The target was an MliC family protein from Agrobacterium, possibly a single domain of it.

Target sequence: MASIISMTATPLLADDITIPMPADTKVEHVDATYQCGQEKVTVTYINAGSVNLARLGMGDTIIVASSVIAASGAKYAGGPYVWWSKGEEAELYDVVKDPQMNAATHCSTVKG

Its site was a largely nonpolar surface of strands and loops, taking in V68 to A71, K75 to P80 and V95 to N102. The binder was a helical minibinder of 72 residues.

Starting binder sequence: SSSIYYLTAEELRAYQSFNPIFRVFLEKGFSDEEVREILRNKIFDDAASEEELDIYMKIFRIVREEYLEENQ

Here is the predicted structure of the unmutated complex.
């Protein structure tokens, strides 16, 4: 609350985004980190009833992608990105760089 | 005049999810047929019905109308 003003050159703390859900909605989330070429992508998969999201962290950029129709796995679209999760693998499309969606970046979970 | 005030919930979710992607397609000058084929084959991997694709094409045309107004 008031601690923000005491910070010399200290950035403000970011707040969470809160989405109220109907009573008795079961909310689940799973965090995963992927290696996508030379970059890491952090993902939080959020499932709350009919709400199915993937929060993609790509460096300093955060994108919230919503579930879309997929033949297999789980696919999400948000911003200029399509994220397609298939088990421990995923494909990332950047529609700005690849408008025809011909060349996904292949990603794999980072786990010991 | 925006048509988004008369969308169903499903249509509005499609609008929110795809607005940025559709704007890229418009910037690249893709035709309606090219956009429909990218939706069918690449984004939905043949899992969407033609009726579902019609919904996304409706949304694409709404985004196009907005895009053209912003650039006029």
């Amino acid at each position: 609350m008031a601690s923000i003003i005491s910070m010399t050159a200290t950035p403000l703390l970011a707040d969470d985004i809160t989405i109220p859900m109907p009573a008795d909605t079961k909310v689940e989330h799973v965090d995963a980190t992927y290696q996508c070429g030379q970059e890491k992508v952090t993902v939080t998969y959020i499932n709350a009833g009919s709400v199915n999201l993937a929060r993609l962290g790509m460096g300093d950029t955060i994108i919230v992608a919503s579930s879309v129709i997929a033949a297999s796995g789980a696919k999400y679209a948000g911003g200029p990105y399509v994220w397609w999760s298939k088990g421990e693998e995923a494909e990332l499309y950047d529609v700005v760089k690849d408008p025809q969606m011909n060349a996904a970046t292949h990603c794999s979970t980072v786990k010991g | 005049s925006s048509s988004i005030y008369y969308l169903t919930a499903e249509e509005l979710r499609a609008y929110q999810s795809f607005n940025p992607i559709f704007r890229v397609f418009l910037e690249k000058g893709f035709s309606d047929e090219e956009v429909r084929e990218i939706l069918r084959n690449k984004i939905f991997d043949d899992a969407a019905s033609e009726e579902e694709l019609d919904i996304y094409m409706k949304i694409f045309r709404i985004v196009r109308e907005e895009y053209l107004e912003e650039n006029q």

All structures and effects on binding came from computational prediction, and none was measured. Each trial edited the running best binder, initially the starting design.

Trial 1 was F18V+F44I. Binder F18, in helix 1, lay against target V68 and A77, and F44, in helix 2, against target V68 and I69. With these edits, predicted affinity fell steeply. The variant could not be placed reliably on the target. Losing both rings around target V68 may have been responsible.

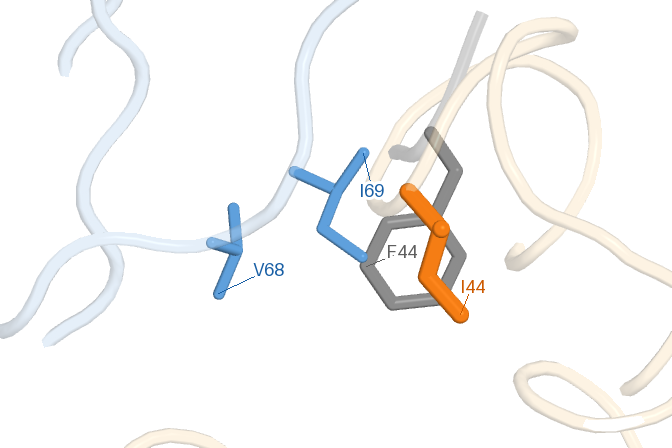
F44I beside target V68 and I69, with the old side chain gray, the new one orange and target residues blue. Dashes in these pictures mark polar contacts in a single prediction; the text counts only contacts that most of the models share.

Trial 2 made F18V alone, replacing the ring over target V68 and A77. Compared with the running best, its predicted binding was judged worse. Valine made no steady contact, and new hydrogen bonds from binder S17 and K42 did not compensate. It was probably too short to reach the surface.

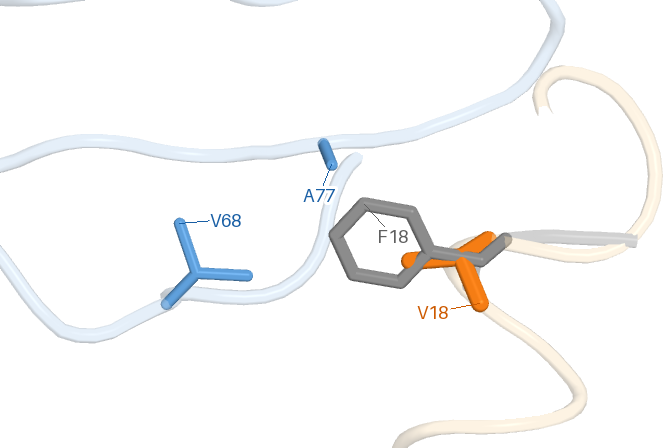
F18V beside target V68 and A77.

Trial 3 was K28V, at a helix 1 lysine resting on target P99. The change increased the binder's predicted affinity and was carried forward. Valine kept that contact, and the backbone of binder K42 gained a hydrogen bond to target K75. A compact nonpolar side chain plausibly suited the proline ring better than a flexible, charged one.

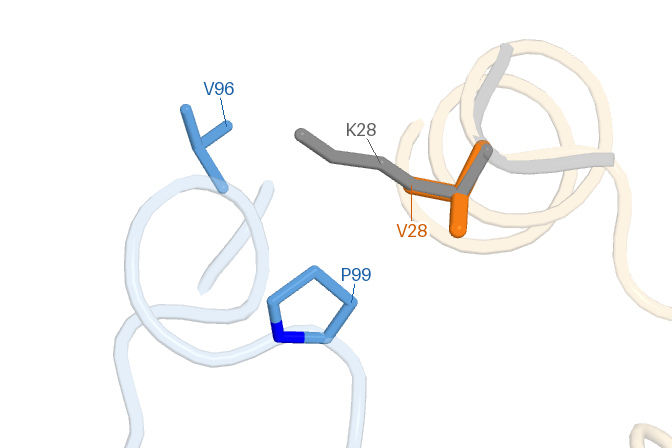
K28V near target V96 and P99.

Trial 4 was F18E, at the phenylalanine covering target V68 and A77. Where this edit was made, computed affinity dropped sharply. No dependable binding arrangement emerged, perhaps because burying a carboxylate against nonpolar side chains is costly.

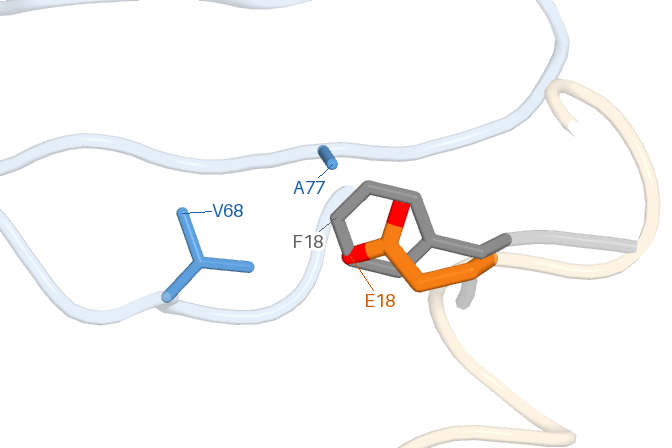
F18E beside target V68 and A77.

Trial 5 was I38L+F44D. In helix 2, I38 grazed target P99, Q100 and M101, while F44 covered target V68 and I69. The variant's modelled binding was judged far worse than the running best's. Its position on the target was uncertain. A charge facing that hydrophobic pair was the likelier cause, though F44D was not tried alone.

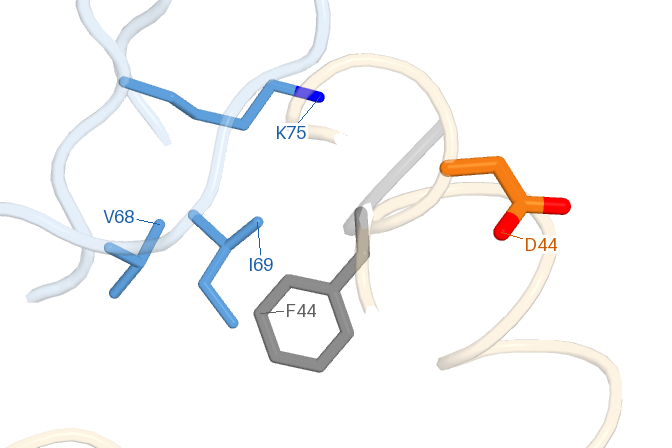
F44D near target V68, I69 and K75, with the variant laid onto the earlier design's pose.

Trial 6 was I38L+D46G, changing the isoleucine that skimmed target P99 to M101 and a loop aspartate with no steady contact. The pair left predicted affinity about the same and was not kept. Binder L38 settled against target Q100 and G46 stayed unengaged, while binder K42 and D45 lost their respective contacts with target K75 and A71. Gains and losses may have cancelled.

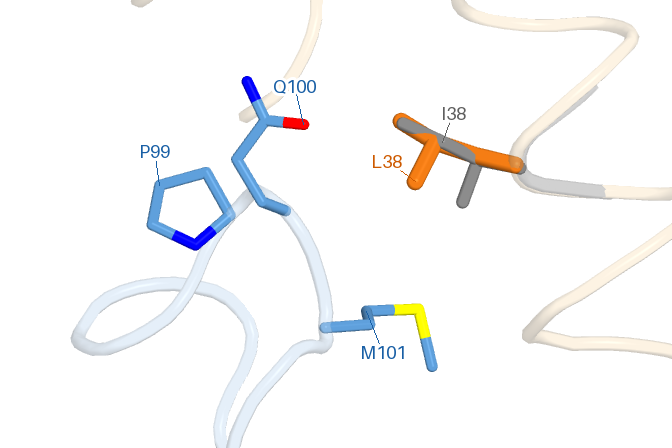
I38L beside target P99, Q100 and M101.

Trial 7 was P20Y+F25W, both in helix 1, where P20 touched target G79 and F25 touched target V95. With these edits, predicted affinity climbed, and both were kept. The old contacts remained, while Y20 also reached target P80, and W25 met target P99 and hydrogen-bonded to its backbone. Larger rings probably covered the proline-bearing loops more fully, but neither edit could be credited separately.

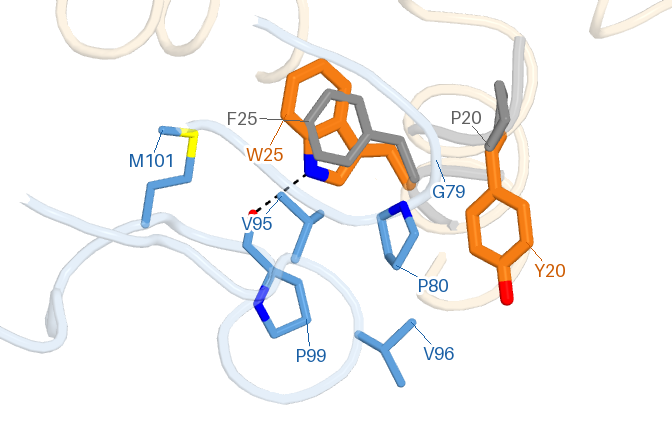
P20Y+F25W among target G79, P80, V95 and P99.

Trial 8 was I21V, at a helix 1 residue lying against target P80 and V95. Set against the running best, its computed binding was judged worse. Valine retained both partners, so the contacts did not explain the decline. With one carbon fewer, it may have filled the space less snugly.

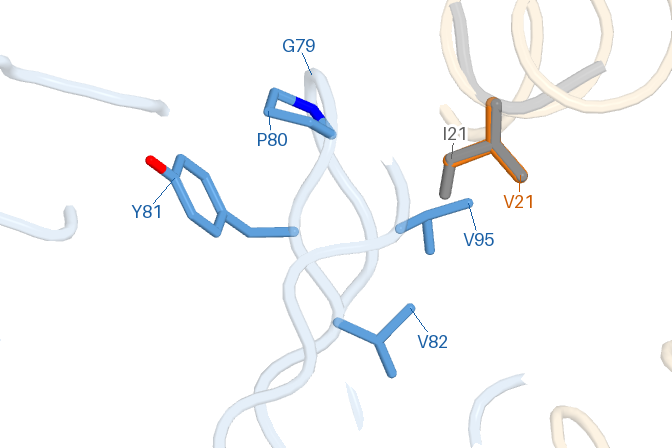
I21V among target P80, Y81, V82 and V95.

Trial 9 was Y20T+F44I. Binder Y20 covered target G79 and P80, and F44 at this stage touched only target I69. The changes decreased expected affinity. Both new residues kept those partners, and the nearby binder loop shifted its contacts, with D45 trading target A71 for a salt bridge to target K75. The smaller side chains perhaps buried less surface, though either edit could have been responsible.

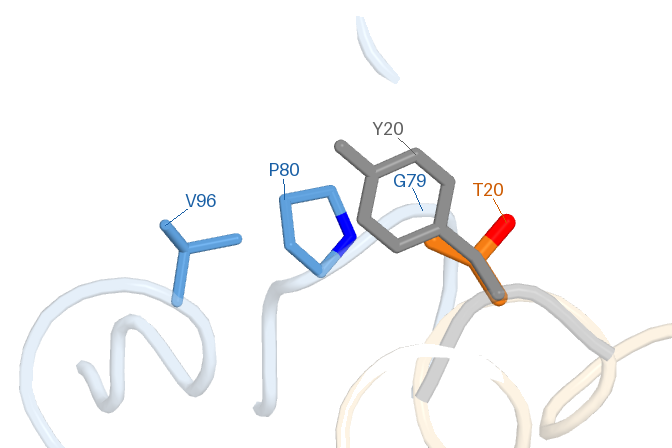
Y20T near target G79, P80 and V96.

Trial 10 was K42D. This helix 2 lysine lay along target M101, hydrogen-bonded to that residue's backbone and to target N102, and bonded to target K75 through its own backbone. Where the edit was made, modelled affinity declined. Aspartate still touched M101 but made none of those hydrogen bonds, probably because it was shorter and its side chain could not donate them.

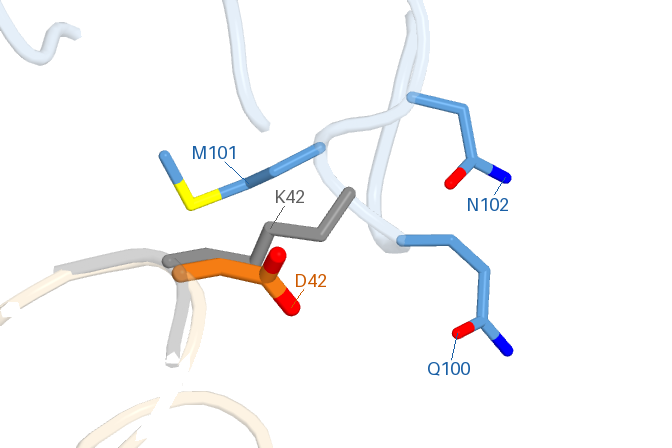
K42D beside target Q100, M101 and N102.

Trial 11 was S17Y+F30H. Binder S17, in helix 1, touched target A77, and F30, in the following loop, rested on target P99 and Q100. The variant's predicted binding was judged far worse. Y17 met target S66 instead, while H30 kept both partners and added hydrogen bonds to them. The contacts offered no clear explanation, although crowding at position 17 or a more polar ring at 30 could have contributed.

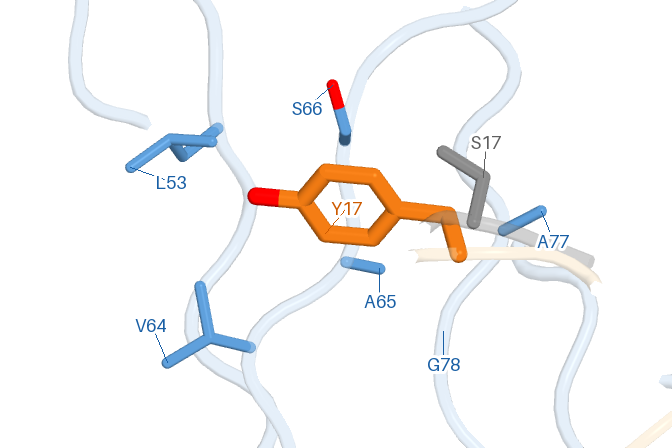
S17Y near target S66, A77 and G78.

Trial 12 was F18V+I21S, altering helix 1 where F18 met target V68 and A77 and I21 met target P80 and V95. Together the changes greatly decreased computed affinity. Binder V18 only brushed target V68, and S21 only skimmed target A77 to G79. Shrinking both side chains likely removed much of the helix's hydrophobic footing.

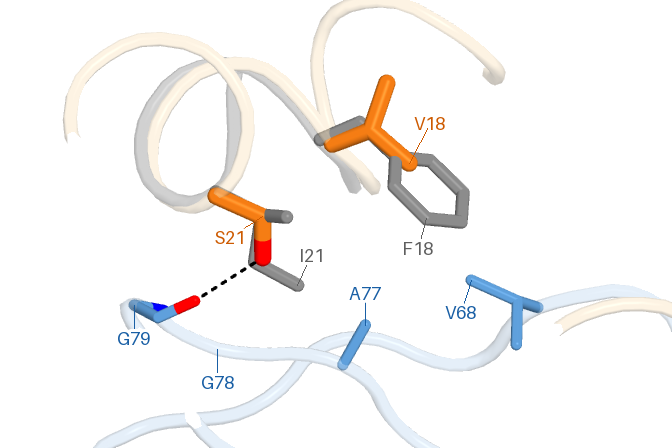
F18V+I21S near target V68, A77, G78 and G79, with the old binder laid onto the new pose.

Trial 13 was W25Y+F30R. Binder W25 touched target V95 and P99 and hydrogen-bonded to the latter's backbone, while F30 covered target P99 and Q100. With both edits, predicted affinity plunged. Y25 preserved the tryptophan's contacts, but R30 hardly engaged its partners, binder V28 left target P99, and binder K42 lost hydrogen bonds. This suggested that arginine had unsettled the region, although its effect was not isolated.

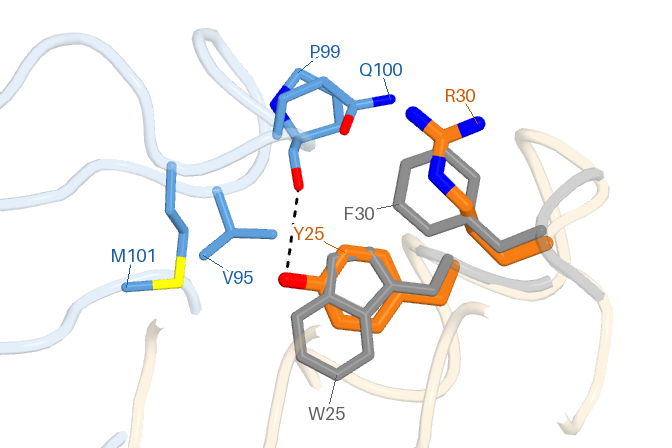
W25Y+F30R beside target V95, P99, Q100 and M101.

Trial 14 was E34K+I43L, in helix 2. E34 had no steady contact, while I43 touched target M101 and hydrogen-bonded through its backbone to target K75. The variant's predicted binding was judged better, and it became the running best. K34 lay against target Q100 and hydrogen-bonded to it, and L43 added target V82 to the old contacts. Binder I38 and F44 also engaged target M101 and V68 respectively, although binder K42 lost its hydrogen bonds to target K75 and M101. The gain may have come from either edit or both.

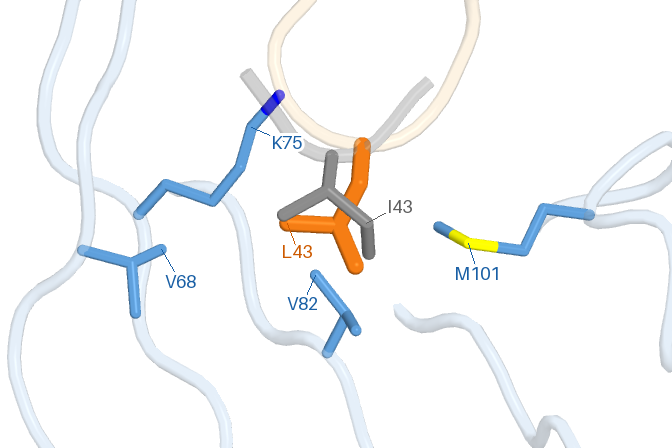
I43L among target V68, K75, V82 and M101.

Trial 15 was K34N+Y56I. Binder K34 touched and hydrogen-bonded to target Q100, and Y56, in helix 3, grazed target I69. The changes did not appreciably alter expected affinity and were not kept. Neither new residue made steady contact, while binder A47 gained target A70. The lysine's bond therefore seemed dispensable, hinting that I43L had mattered more in the previous trial.

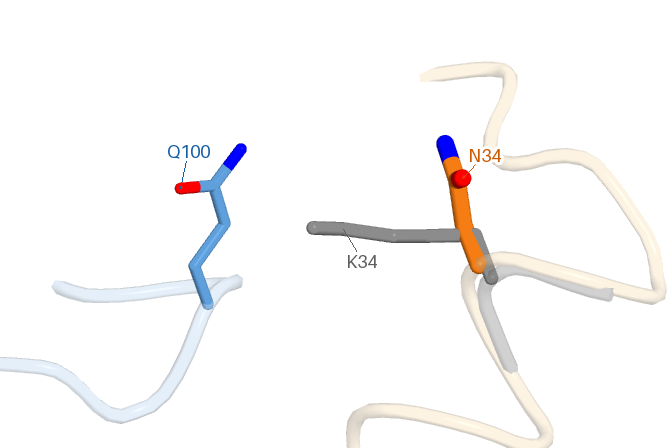
K34N beside target Q100.

Trial 16 was F30V, at the loop residue over target P99 and Q100. Where this edit was made, computed affinity fell. Valine only brushed target Q100, and binder K34 lost hold of that residue as binder I38 gained it. Nonpolar character alone was apparently insufficient without the ring's reach.

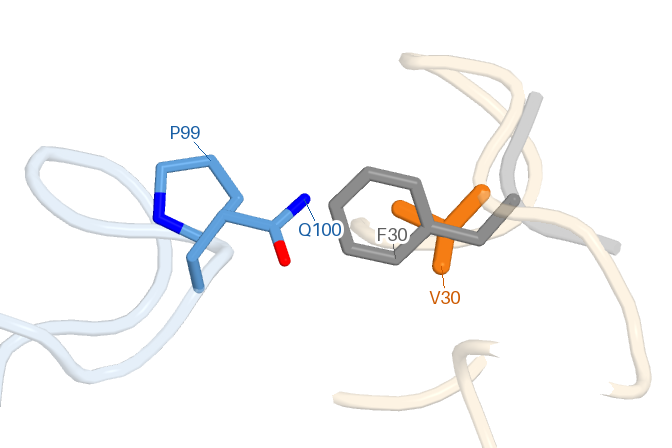
F30V beside target P99 and Q100.

The overall best was the design from trial 14, carrying P20Y+F25W+K28V+E34K+I43L. Its predicted binding was far better than the starting design's, and its interface was modelled with confidence.

Final binder sequence: SSSIYYLTAEELRAYQSFNYIFRVWLEVGFSDEKVREILRNKLFDDAASEEELDIYMKIFRIVREEYLEENQ

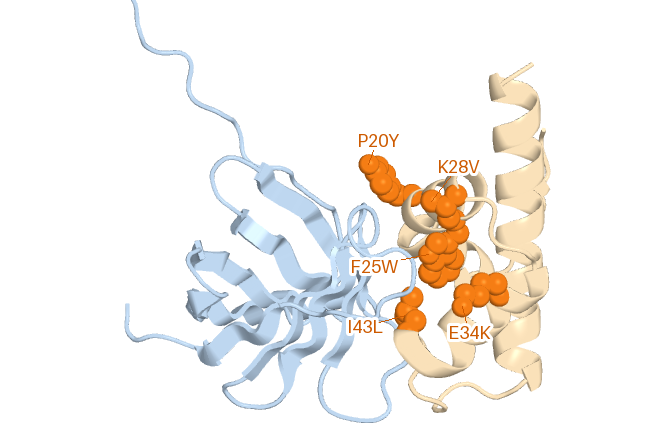
The whole final complex, with the target pale blue, the binder pale orange and side chains that differ from the start as orange spheres.

Against this target, the predictions favored a broad hydrophobic face built from two helices and their connecting loop. On binder helix 1, that meant phenylalanine at 18 over target V68 and A77, isoleucine at 21 against target P80 and V95, and a compact nonpolar residue at 28 beside target P99. Large aromatics at binder 20 and 25 were favored as a pair, and phenylalanine suited loop position 30 over target P99 and Q100. On helix 2, the predictions favored lysine at 42 near target M101 and N102 and, on evidence from paired edits only, leucine at 43 reaching target V82 and phenylalanine at 44 over target V68 and I69. Binder positions 34, 38, 46 and 56 appeared more tolerant. The predictions argued against shrinking binder residues 18, 21 or 30, placing an acid at 18, 42 or probably 44, and assuming that extra hydrogen bonds would make up for lost nonpolar coverage.